Tuning a nanobody against a NIPSNAP domain protein

The target was a NIPSNAP domain-containing protein from Mycobacteriales. The site on it combined helices, a connecting loop and a strand, offering both greasy side chains and accessible backbone. The binder was a 117-residue nanobody. All structures and binding effects described here were computed, and none was measured.

Target sequence: MSVYQWRTYTLRDAQALRTYKDEIYPRHLSTAGEFGITLHGIWTSPDETDHRLYVLASYPDGADLESLEKAYMQSPGFHRDMEGMDPTCIMGVTATRLDPSTGSPLT

Starting nanobody: QLQLVESGGGLVQAGGSMRLSCAASGFDYQWFMGWHRQAPGKQRELVAKIMGDIADDDDSVKGRFTISRDNTKNTVYLQMNSLKVEDTAVYYCAAFAERRGETRTYWGQGTQVTVSS

The two are predicted to dock like this:
Amino acid sequence: MSVYQWRTYTLRDAQALRTYKDEIYPRHLSTAGEFGITLHGIWTSPDETDHRLYVLASYPDGADLESLEKAYMQSPGFHRDMEGMDPTCIMGVTATRLDPSTGSPLT
Amino acid sequence: QLQLVESGGGLVQAGGSMRLSCAASGFDYQWFMGWHRQAPGKQRELVAKIMGDIADDDDSVKGRFTISRDNTKNTVYLQMNSLKVEDTAVYYCAAFAERRGETRTYWGQGTQVTVSS
């Protein structure tokens, strides 16, 4: 079964969120896939004052999440994705590990 | 103790060069490191960033500034060449980094760079 993470990225302001969600984050779809990381959904809130990007990701069964995330974020693909990004626009990142529950469509 | 310590700022004549240093300590891992600057009355702006071995400088400095990293000293450098009066600003080291399972942006105290005509 895959290992799941609910990730929330807090951006400095609405402009930073627009840049991150529209120009930067979509680049990760292919580069993360090379590491077995699947991005199941990428969302924003309809609340205009909520400057967060919400992401559901999964990792291969038995993955060491810390090691795999580190390997991905050190990869040339990830670094190319981040070209033109001011990383200090990301005020913080939280991640919650999730396991599929009975009847979950994602397993 | 968690620290980002800038050094190397000061007064320099236009056309001159200067090198800033930022030593990082107390972090479990730094995903990005970089430099920002803030001139009087202006917003803080990105100058250069480095991720692993890949350096990226902002268009505002157009190849005049070079960021580099010494992994053995956990230090990043900003080499500033062909300095102009408009480069006068407080320069801040920044890190997007992990400490005790938390990932966020950390800032140094800043170092003043003054370019005289």
């Amino acid at each position: 079964m895959s290992v799941y993470q609910w990730r929330t990225y807090t951006l400095r302001d609405a402009q930073a969120l627009r840049t991150y969600k529209d120009e930067i984050y979509p680049r990760h779809l292919s580069t993360a896939g090379e590491f077995g990381i699947t991005l199941h959904g990428i969302w924003t809130s309809p609340d205009e004052t909520d400057h967060r990007l919400y992401v559901l990701a999964s990792y291969p069964d038995g993955a060491d999440l810390e090691s795999l995330e580190k390997a991905y974020m050190q990869s040339p693909g990830f670094h190319r994705d981040m070209e033109g990004m001011d990383p200090t626009c990301i005020m913080g990142v939280t991640a919650t590990r999730l396991d599929p529950s009975t009847g979950s469509p994602l397993t | 103790q968690l620290q980002l310590v800038e050094s190397g700022g000061g007064l320099v004549q236009a056309g001159g060069s200067m090198r800033l240093s930022c030593a990082a300590s107390g972090f479990d891992y730094q995903w990005f490191m970089g430099w920002h600057r803030q001139a009087p009355g202006k917003q803080r702006e990105l100058v250069a960033k480095i991720m692993g071995d890949i350096a990226d400088d902002d268009d505002s400095v157009k190849g005049r500034f070079t960021i580099s990293r010494d992994n053995t000293k956990n230090t990043v450098y900003l080499q500033m060449n062909s300095l102009k009066v408009e480069d006068t600003a407080v320069y801040y080291c920044a890190a997007f980094a992990e400490r005790r399972g938390e990932t966020r942006t950390y800032w140094g105290q800043g170092t003043q760079v003054t370019v005289s005509s």

Residues are numbered sequentially along each chain, without an antibody numbering scheme. At the start, the nanobody's first binding loop, CDR1, laid Tyr29, Trp31 and Phe32 across the target's helices. In CDR2, Met51 and Ile54 met target His79, while CDR3 reached the target's stretch from Thr88 to Val93. Framework residues His36, Leu46 and Trp107 gathered around target Asp86 and Thr88. A script chose the changes, and each trial was built on the running best and compared with it.

The first trial made one change to the binder, Phe32Trp, and predicted binding stayed about the same. The phenylalanine in CDR1 had nestled against target Phe78, Met82 and Pro87. The larger tryptophan only grazed Pro87, and the nanobody adopted a different pose, so these local contacts alone did not explain the tie. The starting design remained the running best.

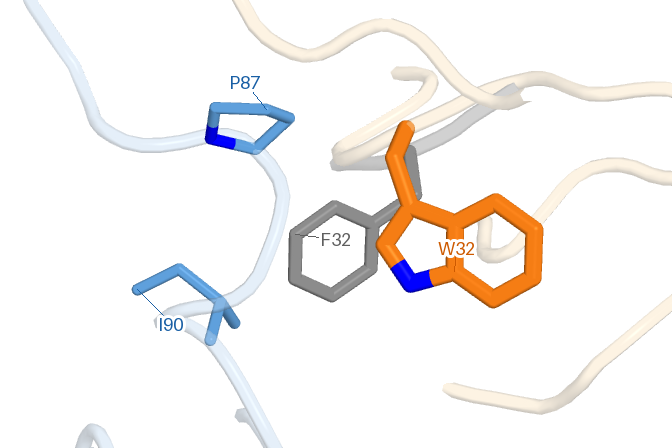
Phe32Trp near target Pro87 and Ile90, with the old binder laid onto the new pose, the old side chain in gray, the new in orange and target residues in blue. Only one of the repeated predictions is pictured each time, with dashes for its possible hydrogen bonds; the description keeps to bonds found in a majority of the models.

In a word, the prediction for Trp31Phe with Ile54Gln was neutral. The smaller ring at binder position 31 kept its contact with target Met73 but let go of Lys70. Glutamine at 54 leaned on target His79 as isoleucine had, suggesting that this contact did not require a purely hydrophobic partner. Neither change was kept.

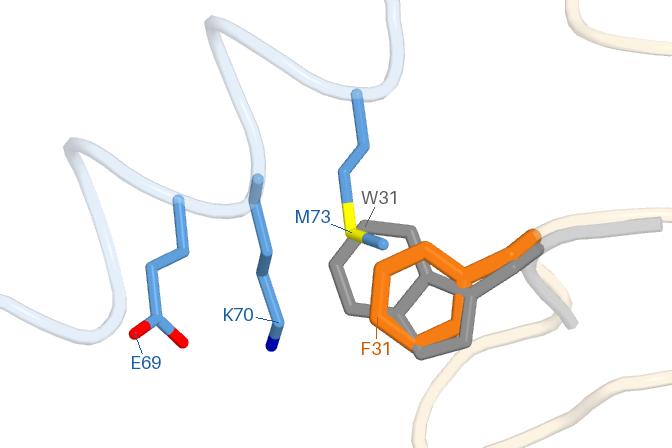
Trp31Phe beside target Glu69, Lys70 and Met73.

The model suggested that Phe32Asn with Met51Thr left affinity far lower than before. Binder Phe32 had covered a hydrophobic patch, while Met51 had touched target His79 and Met82 and hydrogen-bonded to His79 through its backbone. The variant could not be placed reliably. Two shorter, polar side chains probably suited this greasy surface poorly, though their effects could not be separated. Both were dropped.

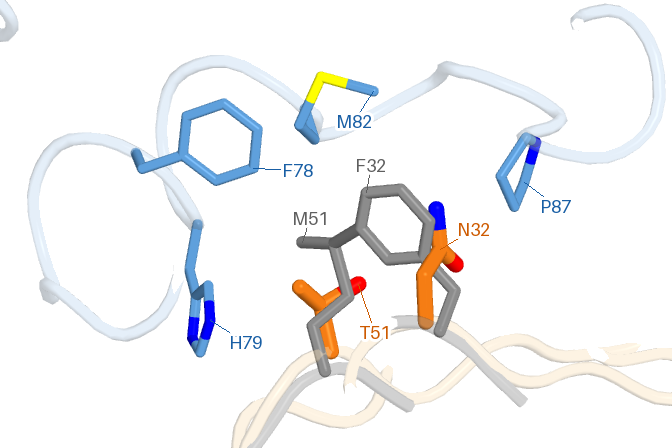
Phe32Asn and Met51Thr laid onto the earlier design's pose, with target Phe78, His79, Met82 and Pro87.

Under Tyr29Phe and Thr105Val, the modelled interface became neither stronger nor weaker. Each change removed a hydroxyl and a hydrogen bond, from binder position 29 to target Gln74 and from binder position 105 to the backbone of target Ile90. Both positions kept their packing, while binder Phe32 traded target Phe78 and Met82 for Thr88. The two bonds seemed dispensable here, perhaps because water can satisfy the same groups. The running best stood.

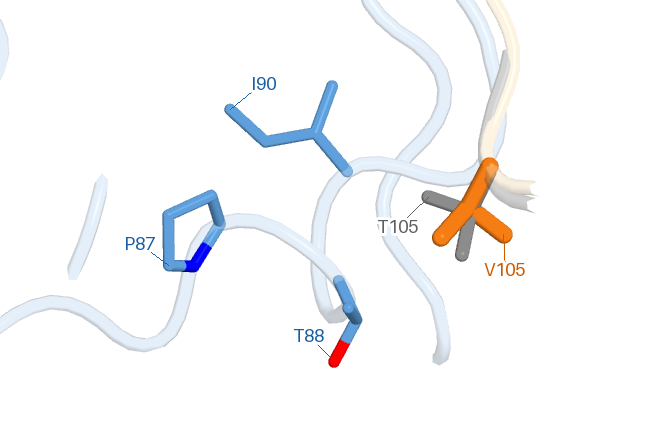
Thr105Val next to target Pro87, Thr88 and Ile90.

The next change was Ile54Tyr, and the predicted outcome for binding was an improvement. Isoleucine at this CDR2 position had rested against target His79 alone, whereas tyrosine reached Pro76 as well. Aromatic rings often fit well against proline and histidine, and spanning the two plausibly explained the gain. This design became the running best.

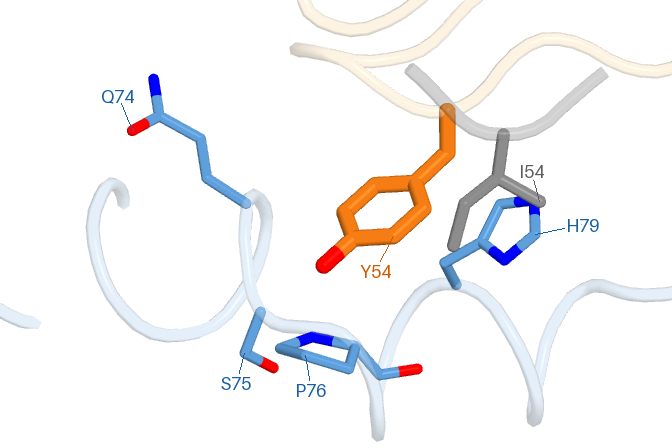
Ile54Tyr with target Gln74, Ser75, Pro76 and His79.

Summed up briefly, Lys49Arg with Arg104Lys was predicted to be far worse. Binder Lys49, in CDR2, had hydrogen-bonded to the backbone of target Met85 and lain against Pro87, while Arg104 in CDR3 had only brushed target Met91 and Gly92. Both swaps preserved charge, yet no dependable pose emerged. Arginine's broad tip may have fitted badly against the target's loop, but either change could have been responsible. Neither was carried forward.

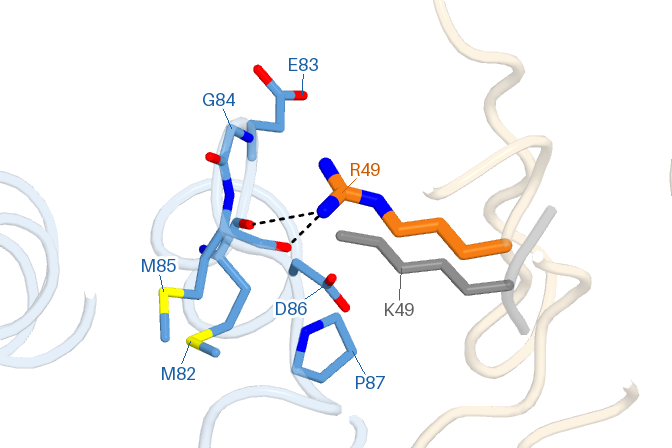
Lys49Arg beside the target's stretch from Met82 to Pro87.

The calculation put affinity far lower after Tyr54Leu with Asp56Tyr. These CDR2 changes removed the ring that spanned target Pro76 and His79, and put a bulky ring in place of an aspartate that had hardly reached His79. With no trustworthy arrangement of the complex, there was no sign that one ring could stand in for the other. The pair was discarded.

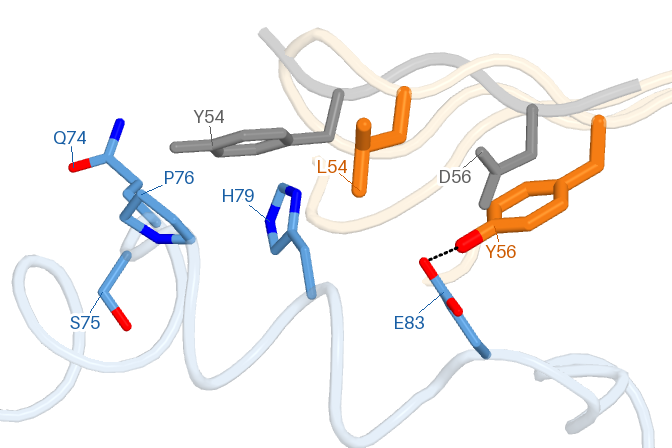
Tyr54Leu and Asp56Tyr with target Gln74, Ser75, Pro76, His79 and Glu83.

With Tyr54Val alone, the predicted interface became weaker. Valine still touched target His79 but fell short of Pro76, and a contact gained between binder Met51 and target Met82 did not make up the difference. This supported the idea that tyrosine helped by reaching the proline. Tyr54 stayed.

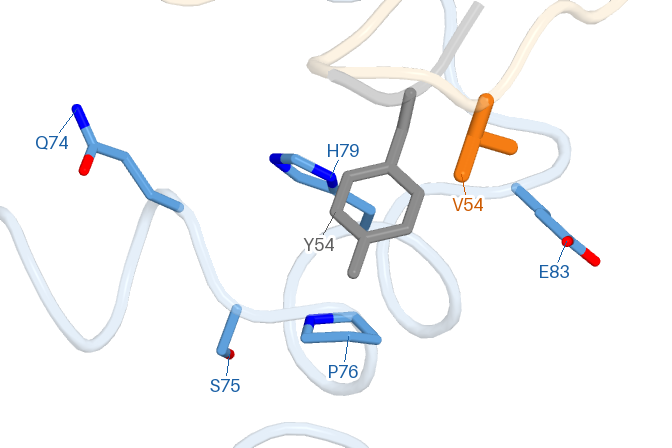
Tyr54Val near target Gln74, Ser75, Pro76, His79 and Glu83.

The binder then received Asp56Ile, and the result was a steep decline in predicted binding. The aspartate had made only glancing contact with target His79, yet the isoleucine variant had no convincing pose. The contacts did not explain so large an effect, although the aspartate might have helped shape CDR2. Asp56 was retained.

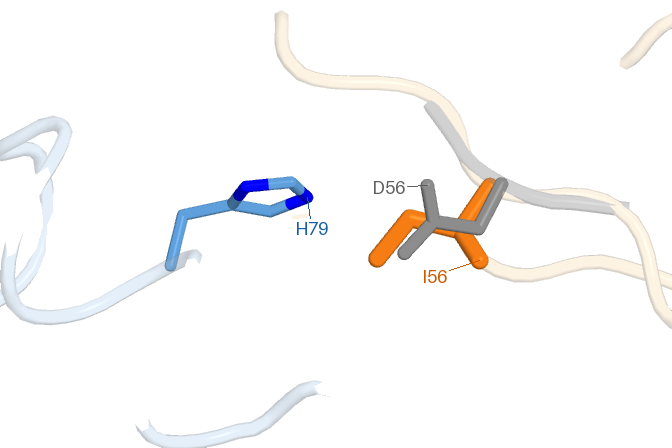
Asp56Ile laid onto the earlier design's pose, near target His79.

The computed verdict on Lys49Leu with Tyr54Asn was much worse, and the nanobody's placement became uncertain. Leucine's side chain cannot make the hydrogen bond that lysine had offered to the backbone of target Met85, and asparagine lacks the broad face that tyrosine had presented to target Pro76 and His79. Either loss could have mattered, and both changes were rejected.

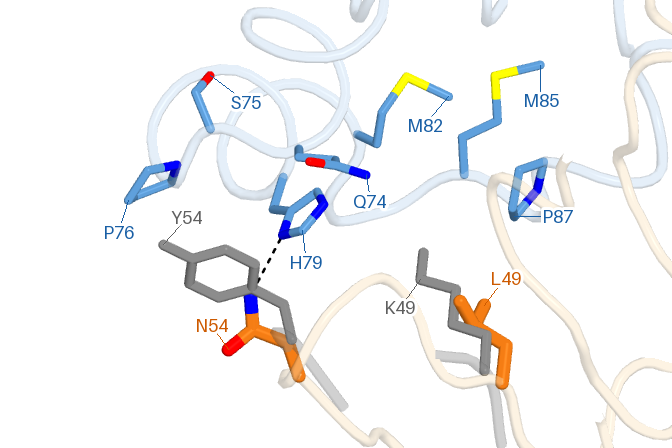
Lys49Leu and Tyr54Asn with target Gln74, Ser75, Pro76, His79, Met82, Met85 and Pro87.

According to the model, Thr105Ser left affinity about where it was. Serine preserved this CDR3 residue's contact with target Thr88 and its hydrogen bond to the backbone of Ile90. A backbone bond to target Met91 disappeared, while binder Phe96 picked up target Pro87. Threonine's extra methyl group appeared to matter little, and the running best was unchanged.

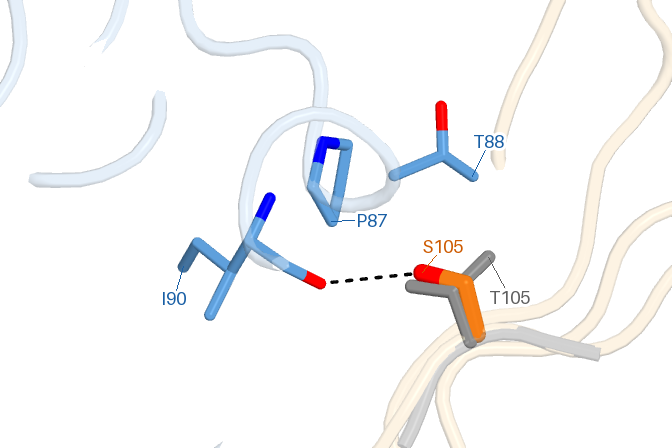
Thr105Ser beside target Pro87, Thr88 and Ile90.

Under Tyr54Lys and Thr105Met, the interface was expected to be far weaker. Lysine put a flexible, charged chain where a ring had met target Pro76 and His79. Methionine put a long chain with no hydroxyl where threonine had tucked against target Thr88 and the nearby backbone. Both were plausible liabilities, but there was no reliable pose to inspect. Neither was kept.

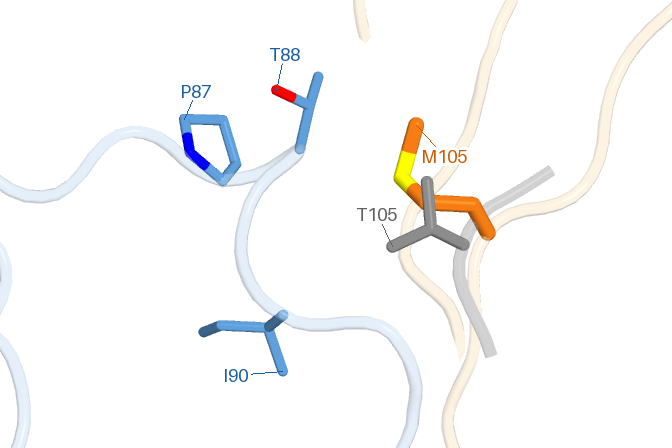
Thr105Met with target Pro87, Thr88 and Ile90.

Another trial paired Phe32Leu with Arg104Lys, and predicted binding fell sharply, leaving no well-defined complex. Leucine is hydrophobic but may have been a poor substitute for a flat ring against target Phe78, Met82 and Pro87. Binder Arg104 had scarcely met the target, but its replacement was never tested alone and could not be cleared of blame. The running best held.

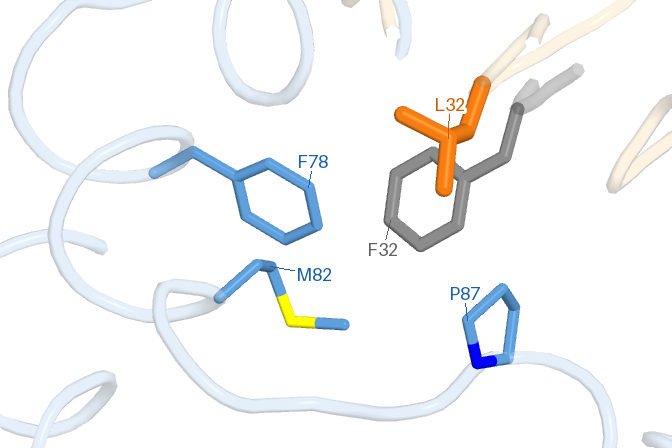
Phe32Leu facing target Phe78, Met82 and Pro87.

The short version for Tyr29Arg with Phe32Leu was a far worse prediction. Binder Tyr29 had lain against target Lys70 and hydrogen-bonded to Gln74, so arginine may have brought like charges together. CDR1 also lost two rings at once, and the variant could not be positioned with confidence. Every nonaromatic replacement for binder Phe32 had now fared badly, though always alongside another change. This pair was dropped too.

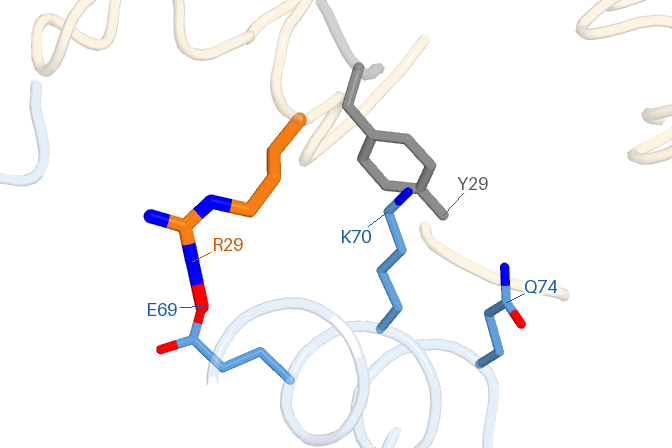
Tyr29Arg near target Glu69, Lys70 and Gln74.

The model indicated that Ala94Gln left affinity much lower. This alanine, at the base of CDR3, had only skimmed target Thr88, and the glutamine variant yielded no credible pose. Losing so slight a contact could hardly explain the result. A longer, polar side chain may instead have crowded the interface or the nanobody itself. Ala94 stayed.

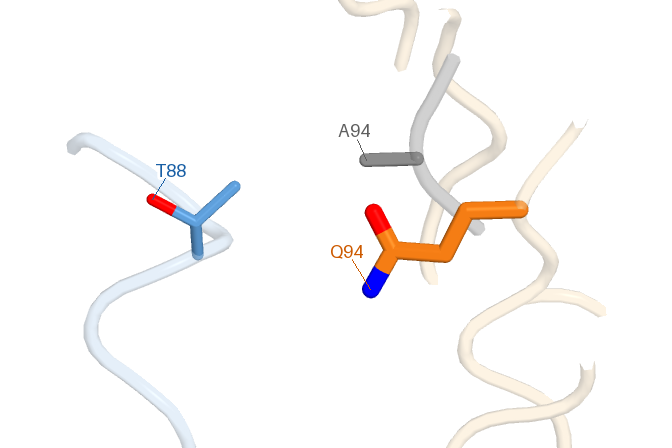
Ala94Gln next to target Thr88.

With Asp56Tyr on its own, the computed interface became far weaker. As with isoleucine at this binder position, marginal contact with target His79 gave way to an uncertain placement. This change alone could therefore have accounted for the earlier result with Tyr54Leu, leaving the leucine's effect unknown. The aspartate was again retained.

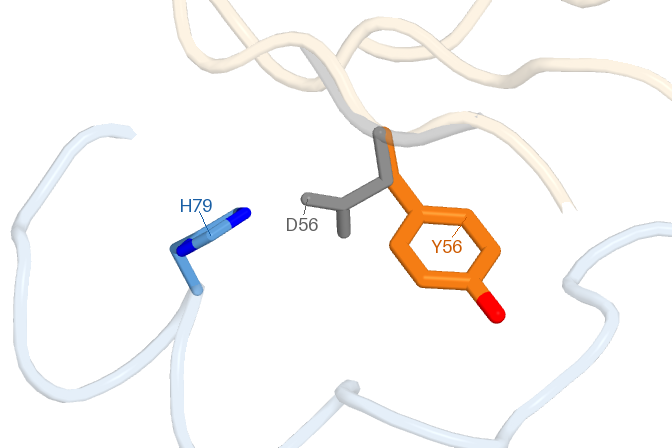
Asp56Tyr laid onto the earlier design's pose, beside target His79.

Met51Glu and Thr103Trp were made together, and the outcome was a large improvement in predicted binding. In CDR3, Thr103 had offered just a backbone-to-backbone hydrogen bond with target Val93. Tryptophan kept that bond, pressed against target Met73 and Val93, and added a hydrogen bond to Glu69. Its large ring system and NH group seemed well suited to a greasy spot bordered by an acid. In CDR2, Glu51 kept methionine's contact with target His79 but lost Phe78.

CDR1 adjusted as well. Binder Trp31 left target Lys70, took over Phe78 and Met82 from binder Phe32, and hydrogen-bonded to the backbone of target Met73. The new contacts made Trp103 a tempting explanation, but neither change was tested alone, so the credit belonged to the pair. Both joined Tyr54 in the running best.

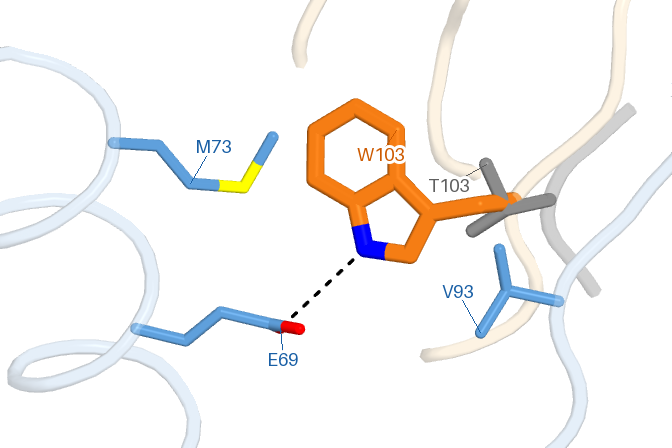
Thr103Trp with target Glu69, Met73 and Val93.

On this new background, the one-word prediction for Thr105Ser was neutral. Serine kept the contact with target Thr88 and the hydrogen bonds to the backbone of Ile90 and Met91, and added one to the backbone of Pro87. The extra bond brought no clear benefit, and threonine stayed.

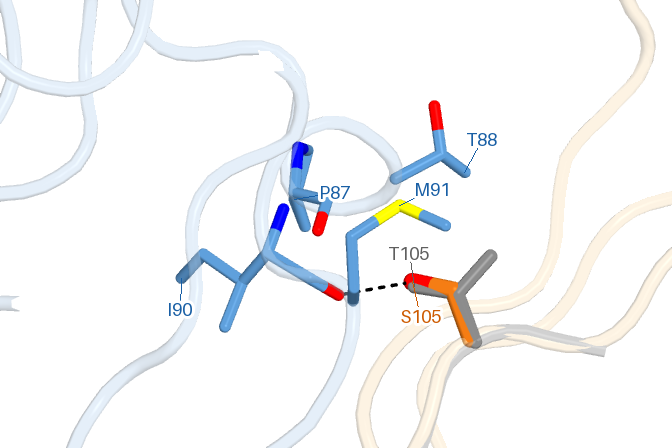
Thr105Ser alongside target Pro87, Thr88 and Ile90.

The best design overall carried Met51Glu, Ile54Tyr and Thr103Trp. It was predicted to bind far better than the starting nanobody, and its interface was modelled with confidence.

Final nanobody: QLQLVESGGGLVQAGGSMRLSCAASGFDYQWFMGWHRQAPGKQRELVAKIEGDYADDDDSVKGRFTISRDNTKNTVYLQMNSLKVEDTAVYYCAAFAERRGEWRTYWGQGTQVTVSS

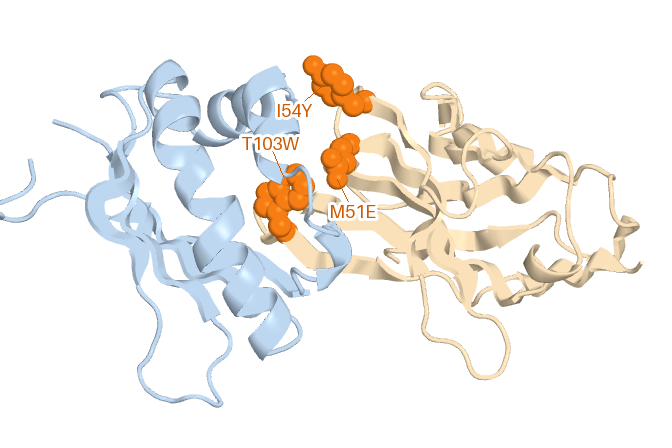
The whole final complex, with the target in pale blue, the binder in pale orange and the side chains changed by Met51Glu, Ile54Tyr and Thr103Trp as orange spheres.

Against this target, the predictions favored aromatic side chains spread across the helices and strand. The clearest case was binder Tyr54, spanning target Pro76 and His79. Binder Trp103, introduced together with Glu51, linked target Glu69 and Met73 to Val93. Binder Trp31 and Phe32 covered the target surface from Met73 to Thr88, with Tyr29 beside them at target Lys70 and Gln74. Binder His36, Phe96 and Trp107 completed the interface but were never varied. At binder position 105, a small side chain seemed sufficient, whether threonine, serine or, in one paired trial, valine.

The predictions disfavored shrinking binder Tyr54 to valine, replacing Asp56 with isoleucine or tyrosine, and enlarging Ala94 to glutamine, even though those last two positions hardly touched the target. On the weaker evidence of paired changes, they also argued for keeping a ring at binder position 32, avoiding a long chain at 105, and leaving Lys49 and Arg104 alone.